The target was a nucleotide pyrophosphohydrolase from a Candidatus Bathyarchaeota archaeon.

Target sequence: MDLRIFQNMMKERYGEEDKRRGAYFLFVVLSAEVGELADALKKEKSKNIEEELADIVFCCTALANYFEIDLEKALLSKYVEQTKEQISRKWGEPVEEWKGQNQ

Starting nanobody, numbered sequentially: EVQLQASGGGLVQAGGSLRLSCAASGRTRKIFYMAWFRQAPGKEREFVTAIEAIGGSTSYTDSVKGRFTISRDNAKNTVYLEMNSLKPEDTAVYYCATSNAPYLPNVASESSYNYWGQGTQVTVSS

All structures and binding effects were computed rather than measured, and may be mistaken.

## Mutant 1

With I54F (CDR2) and Y103F (CDR3), the nanobody scored far below the starting design, the first reference. No reliable complex emerged. I54 had rested on target Y24, F25 and V28, while Y103 lay against Y14, E17, F25 and F58 and hydrogen-bonded to D18, which phenylalanine's side chain cannot do.

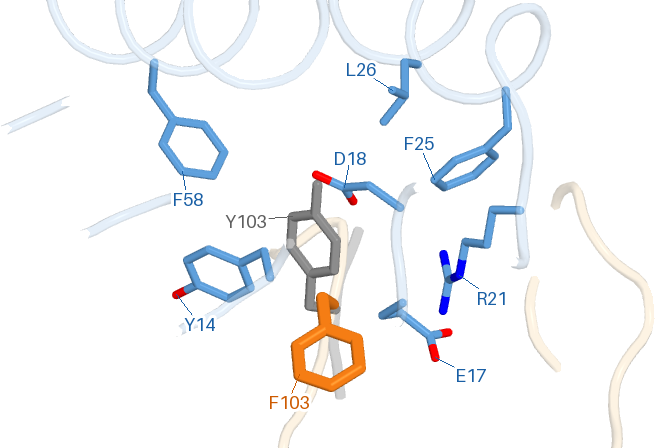
Y103F near target Y14, D18, F25 and F58, with the old side chain gray, the new orange and target residues blue. Throughout, dashed lines are the polar contacts of just the one model drawn; the text goes by what most predictions agree on, which may be fewer bonds.

## Mutant 2

F32Y (CDR1), A53I (CDR2) and S112E (CDR3) were strongly disfavored by the calculation. Of the original residues, only F32 had steadily touched the target, at V29. The mutant's placement was too uncertain to reveal the cause.

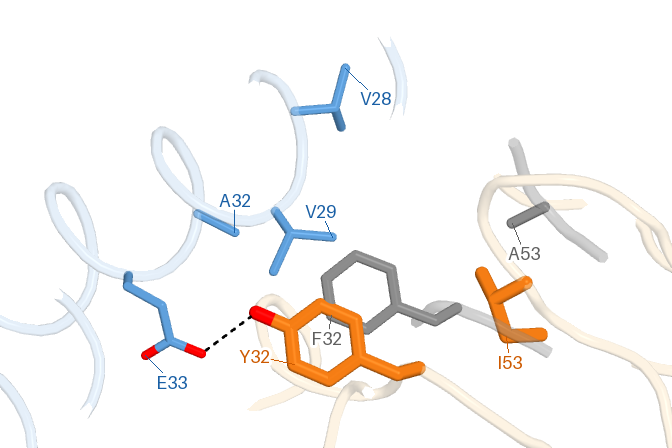
F32Y and A53I with target V28, V29, A32 and E33.

## Mutant 3

Predicted affinity fell sharply with K30Y (CDR1) and S57Y (CDR2), and no dependable pose was found. S57 had only grazed target R20, but K30 had formed a salt bridge with target E33, an interaction unavailable to neutral tyrosine.

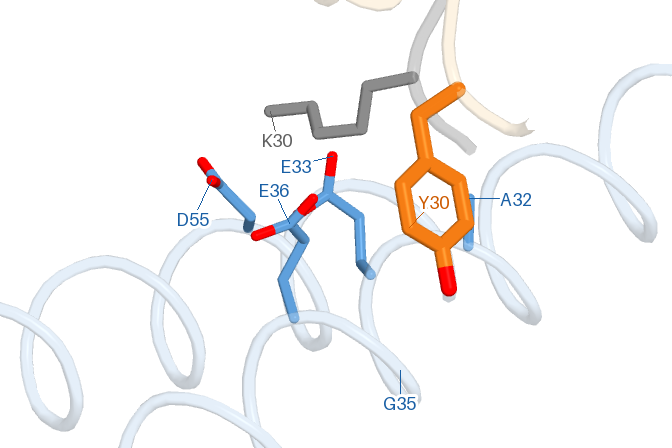
K30Y with target E33, E36 and D55.

## Mutant 4

The CDR1 pair F32Y and Y33F was expected to hurt greatly. It added a hydroxyl to the ring contacting hydrophobic target V29 and removed the one suited to bonding with target R21. Either could have mattered, but the complex could not be modelled reliably.

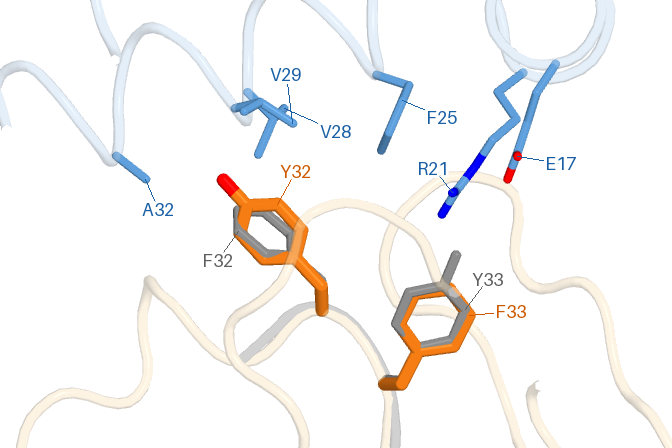
F32Y and Y33F laid onto the earlier pose, with target R21, F25 and V29.

## Mutant 5

P105A and N106S in CDR3 improved predicted binding, and this mutant became the reference. Neither position steadily touched the target before or after, and binder R29 lost its packing on target E36. The contacts did not explain the gain, although removing proline may have relaxed the loop.

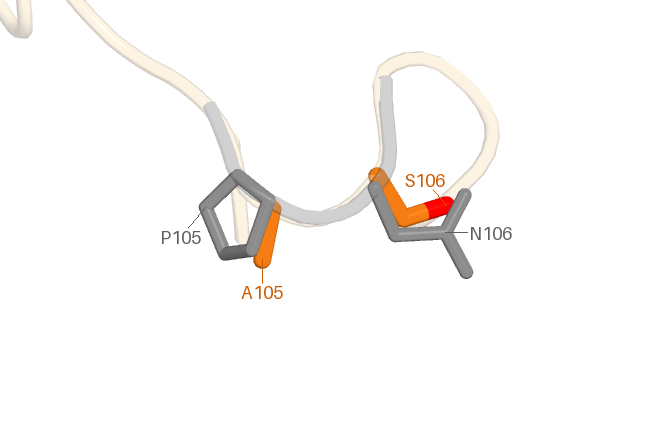
P105A and N106S, with no target residue close enough to draw.

## Mutant 6

K30T (CDR1) with E52D (CDR2) scored below the reference. Threonine still touched target E36 but lost lysine's salt bridge to E33. The shorter aspartate kept the bridge to target R21 but not to R20. These losses apparently outweighed new packing by binder F32 on target F25, V28 and A32.

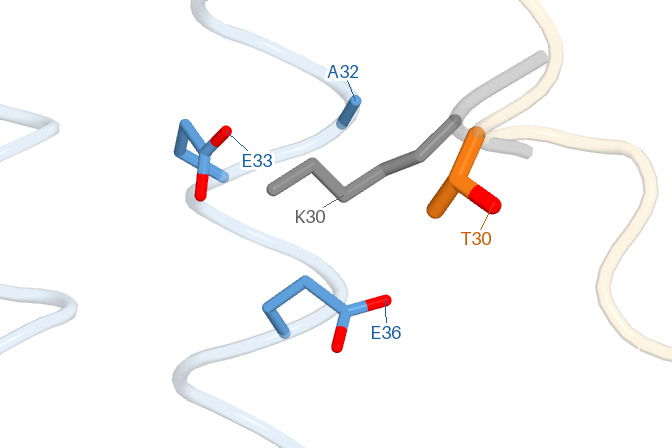
K30T with target A32, E33 and E36.

## Mutant 7

Predicted binding was greatly reduced by F32M (CDR1) and Y103R (CDR3), with no trustworthy pose. Both changes removed aromatic rings from the interface, and arginine may have been a poor match for target F25 and F58.

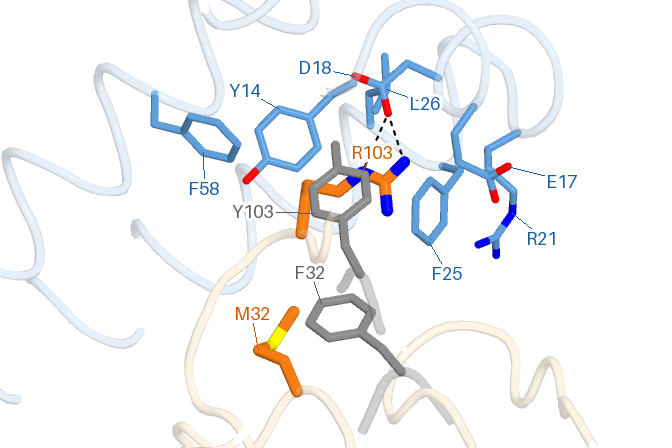
Y103R and F32M with target Y14, D18, F25 and F58.

## Mutant 8

S99A and the reversion S106N, both in CDR3, left predicted binding essentially unchanged and were not kept. Neither position made steady target contact. Tolerance of the reversion suggested that P105A had mattered more than N106S in mutant 5.

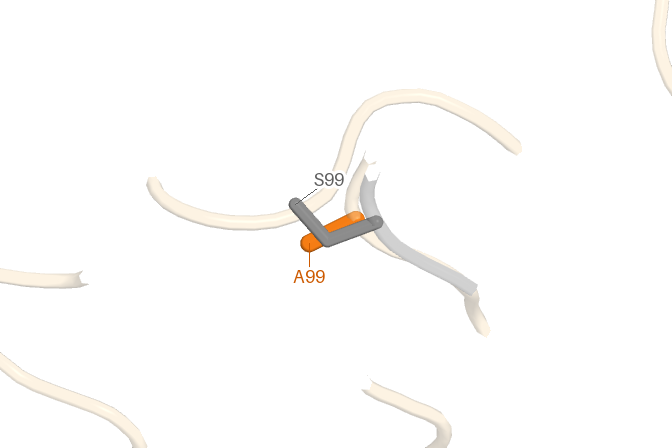
S99A, with no target residue close enough to draw.

## Mutant 9

Predicted affinity rose with F32R (CDR1) and S112E (CDR3), giving a new reference. R32 exchanged packing on target V29 for a salt bridge with E33, and the formerly uninvolved position 112 paired with target R13.

The pose shifted. Binder R27 gained salt bridges to target E51 and E52, while binder R29 left target A32 and G35, and binder Y33 lost its hydrogen bond to R21. Better charge matching probably outweighed these losses. S112E had also appeared in mutant 2, so its presence alone did not ensure a gain.

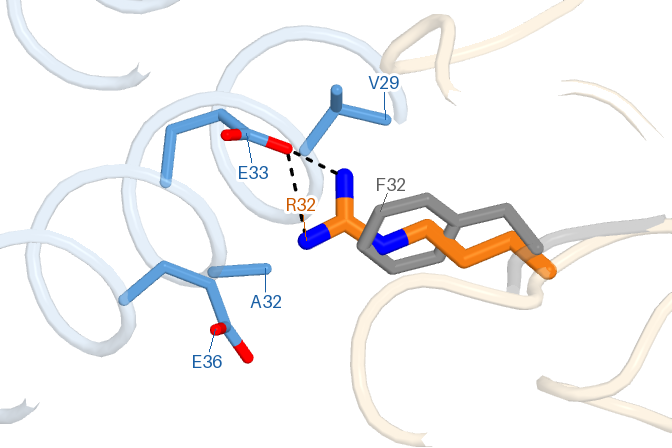
F32R with target V29, E33 and E36, the old binder laid onto the new pose.

## Mutant 10

The calculation strongly disfavored R27S (CDR1) with Y103H and A105G (CDR3). Serine gave up the salt bridges to target E36, E51 and E52. Histidine still bonded to target D18 but no longer reached V29. Glycine lacked alanine's methyl group, which had sat against target R13 and Y14, and binder E112 lost its bridge to R13.

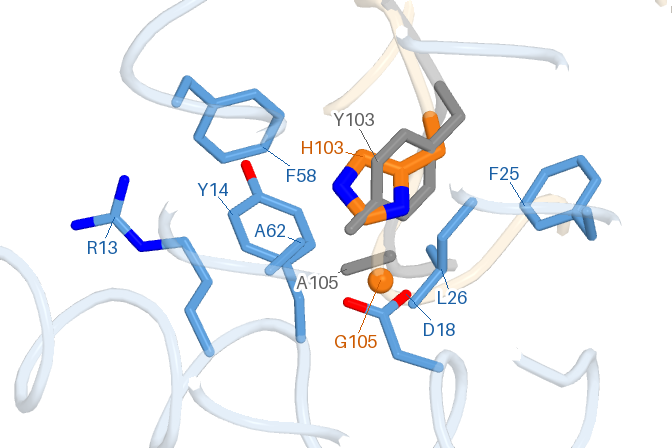
Y103H and A105G with target R13, Y14, D18 and F25.

## Mutant 11

R29T (CDR1) with S109A (CDR3) scored about level with the reference, which was retained. Threonine replaced the salt bridge and packing at target E36 with a hydrogen bond, apparently an adequate exchange. Position 109 stayed clear of the target.

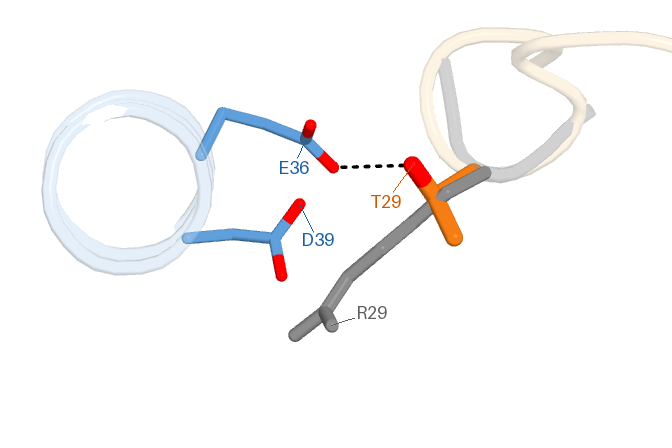
R29T with target E36 and D39.

## Mutant 12

R29T and I31V (CDR1) with V107I (CDR3) were favored by the calculation and carried forward as the reference. T29 again hydrogen-bonded to target E36, while positions 31 and 107 made no steady target contact. Comparison with mutant 11 pointed to one or both of those hydrophobic changes, perhaps acting through loop packing, but the contacts offered no explanation.

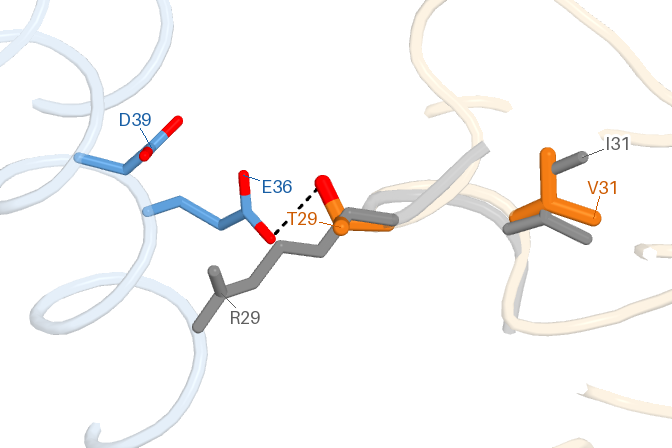
R29T and I31V with target E36 and D39.

## Mutant 13

Combining K30H (CDR1) with A105M (CDR3) greatly lowered predicted affinity. K30 had bridged target E33, E52 and D55, whereas histidine, shorter and mostly neutral, made only a hydrogen bond to target E52. M105 still lay against target R13 and Y14, but the bridge from binder E112 to R13 disappeared, as it had with glycine.

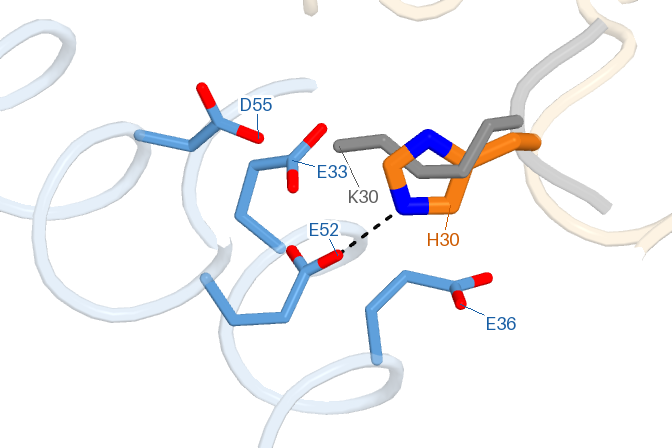
K30H with target E33, E36, E52 and D55.

## Mutant 14

The CDR3 changes Y103F and A105G scored far below the reference. F103 picked up packing on target D18, R21 and A62 but lost the hydrogen bond to D18 and the contact with E17. G105 only brushed target R13 and Y14, and binder E112 again parted from R13.

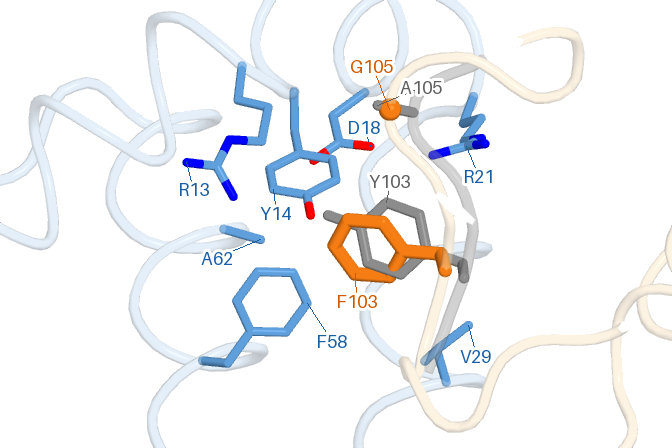
Y103F and A105G with target R13, Y14, D18 and F58.

## Mutant 15

R27K (CDR1) and Y103F (CDR3) were expected to hurt substantially. Lysine kept the bridges to target E51 and E52 but lost E36 and N48, plausibly because it lacks arginine's broad guanidinium group. F103 packed widely, reaching target C59 and A62, but could not hydrogen-bond to D18. A new bridge from binder R32 to target E36 did not compensate.

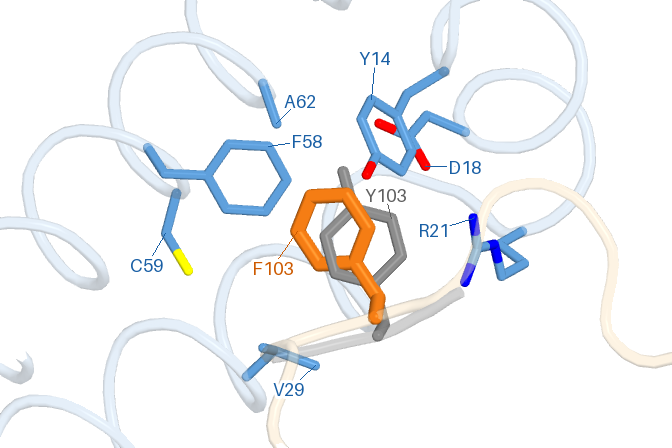
Y103F with target Y14, D18, F58, C59 and A62.

## Mutant 16

With E52S (CDR2) plus P102A and L104Y (CDR3), predicted binding was reduced. Serine abandoned the salt bridge to target R21. Alanine kept proline's contacts with target E33 and F58 but not D55 and C59. Y104, replacing a largely uninvolved leucine, packed on R21 and bonded to it through the backbone, seemingly too little to offset the losses.

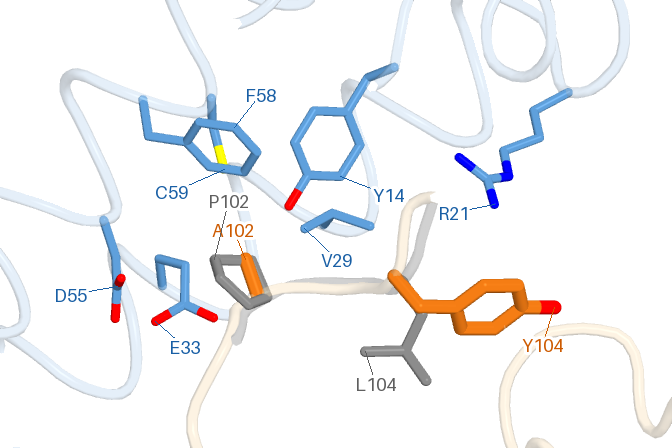
P102A and L104Y with target R21, E33, D55, F58 and C59.

## Mutant 17

T29I (CDR1) together with I54L (CDR2) caused a large fall in predicted affinity. Isoleucine lacked the hydroxyl to bond with target E36, and nearby binder R27 lost its contacts with target E36, N48 and E52. Position 54 remained marginal near target V28, making the CDR1 disruption the likelier cause.

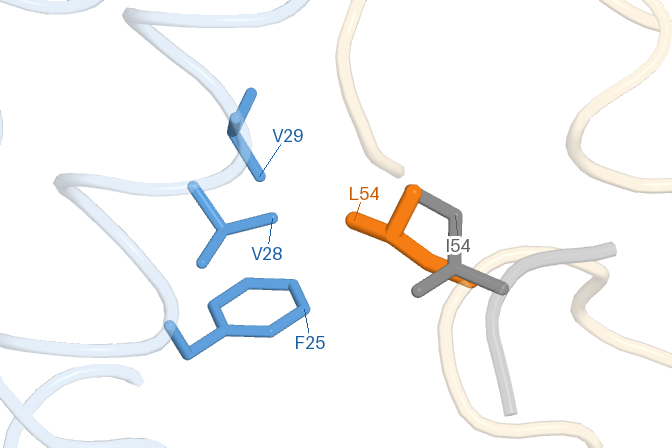
I54L with target F25, V28 and V29.

## Mutant 18

Y33G (CDR1) with Y103R (CDR3) scored far below the reference. R103 formed a salt bridge with target D18, but it lost packing on E17 and V29 and brought positive charge near R21. Y33 had only skimmed target R21 and F25, though glycine may also have loosened its loop. Added packing by binder I54 did not make up the difference.

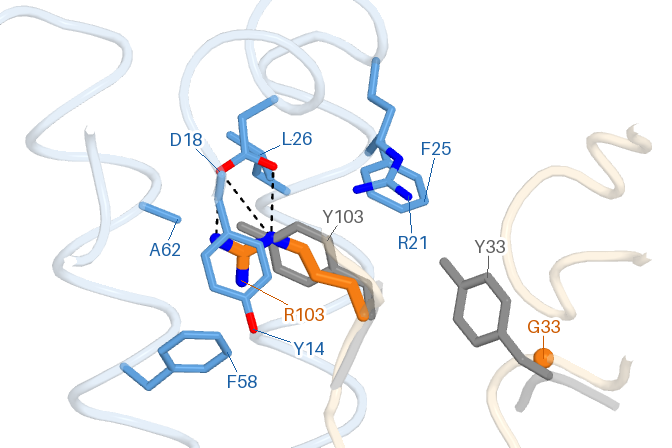
Y103R and Y33G with target Y14, D18, R21 and F25.

## Final design

Mutant 12 was the best overall, scoring far above the start with a confidently predicted interface. It carried R29T, I31V, F32R, P105A, N106S, V107I and S112E.

Final sequence: EVQLQASGGGLVQAGGSLRLSCAASGRTTKVRYMAWFRQAPGKEREFVTAIEAIGGSTSYTDSVKGRFTISRDNAKNTVYLEMNSLKPEDTAVYYCATSNAPYLASIASESEYNYWGQGTQVTVSS

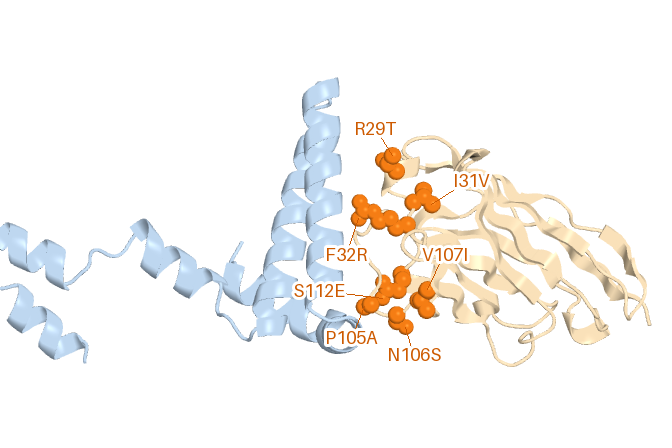
The final complex, with the target pale blue, the binder pale orange and side chains differing from the start as orange spheres.

## What the predictions favored

Changes were always made in groups, so preferences at single positions were inferred. On the target's acidic helical surface, the predictions favored long, positive CDR1 side chains: R27 facing target E36, E51 and E52, K30 facing target E33, E52 and D55, and R32 facing target E33. Binder position 29 accepted threonine or arginine, both polar partners for target E36. Binder E52 and E112 supplied negative charge for target R21 and R13, respectively.

In CDR3, the calculation preferred Y103, which combined packing on target Y14, F25, L26, V29 and F58 with a hydrogen bond to D18. Every mutant with phenylalanine, histidine or arginine there scored far lower. Beside it, P102 fitted against target D55, F58 and C59, and the small A105 against R13 and Y14.

The predictions argued against replacing Y103, shortening or neutralizing the charged side chains at binder positions 27, 30 and 52, and placing isoleucine at 29. Glycine and methionine at 105 also appeared best avoided, since each accompanied loss of the salt bridge from binder E112 to target R13.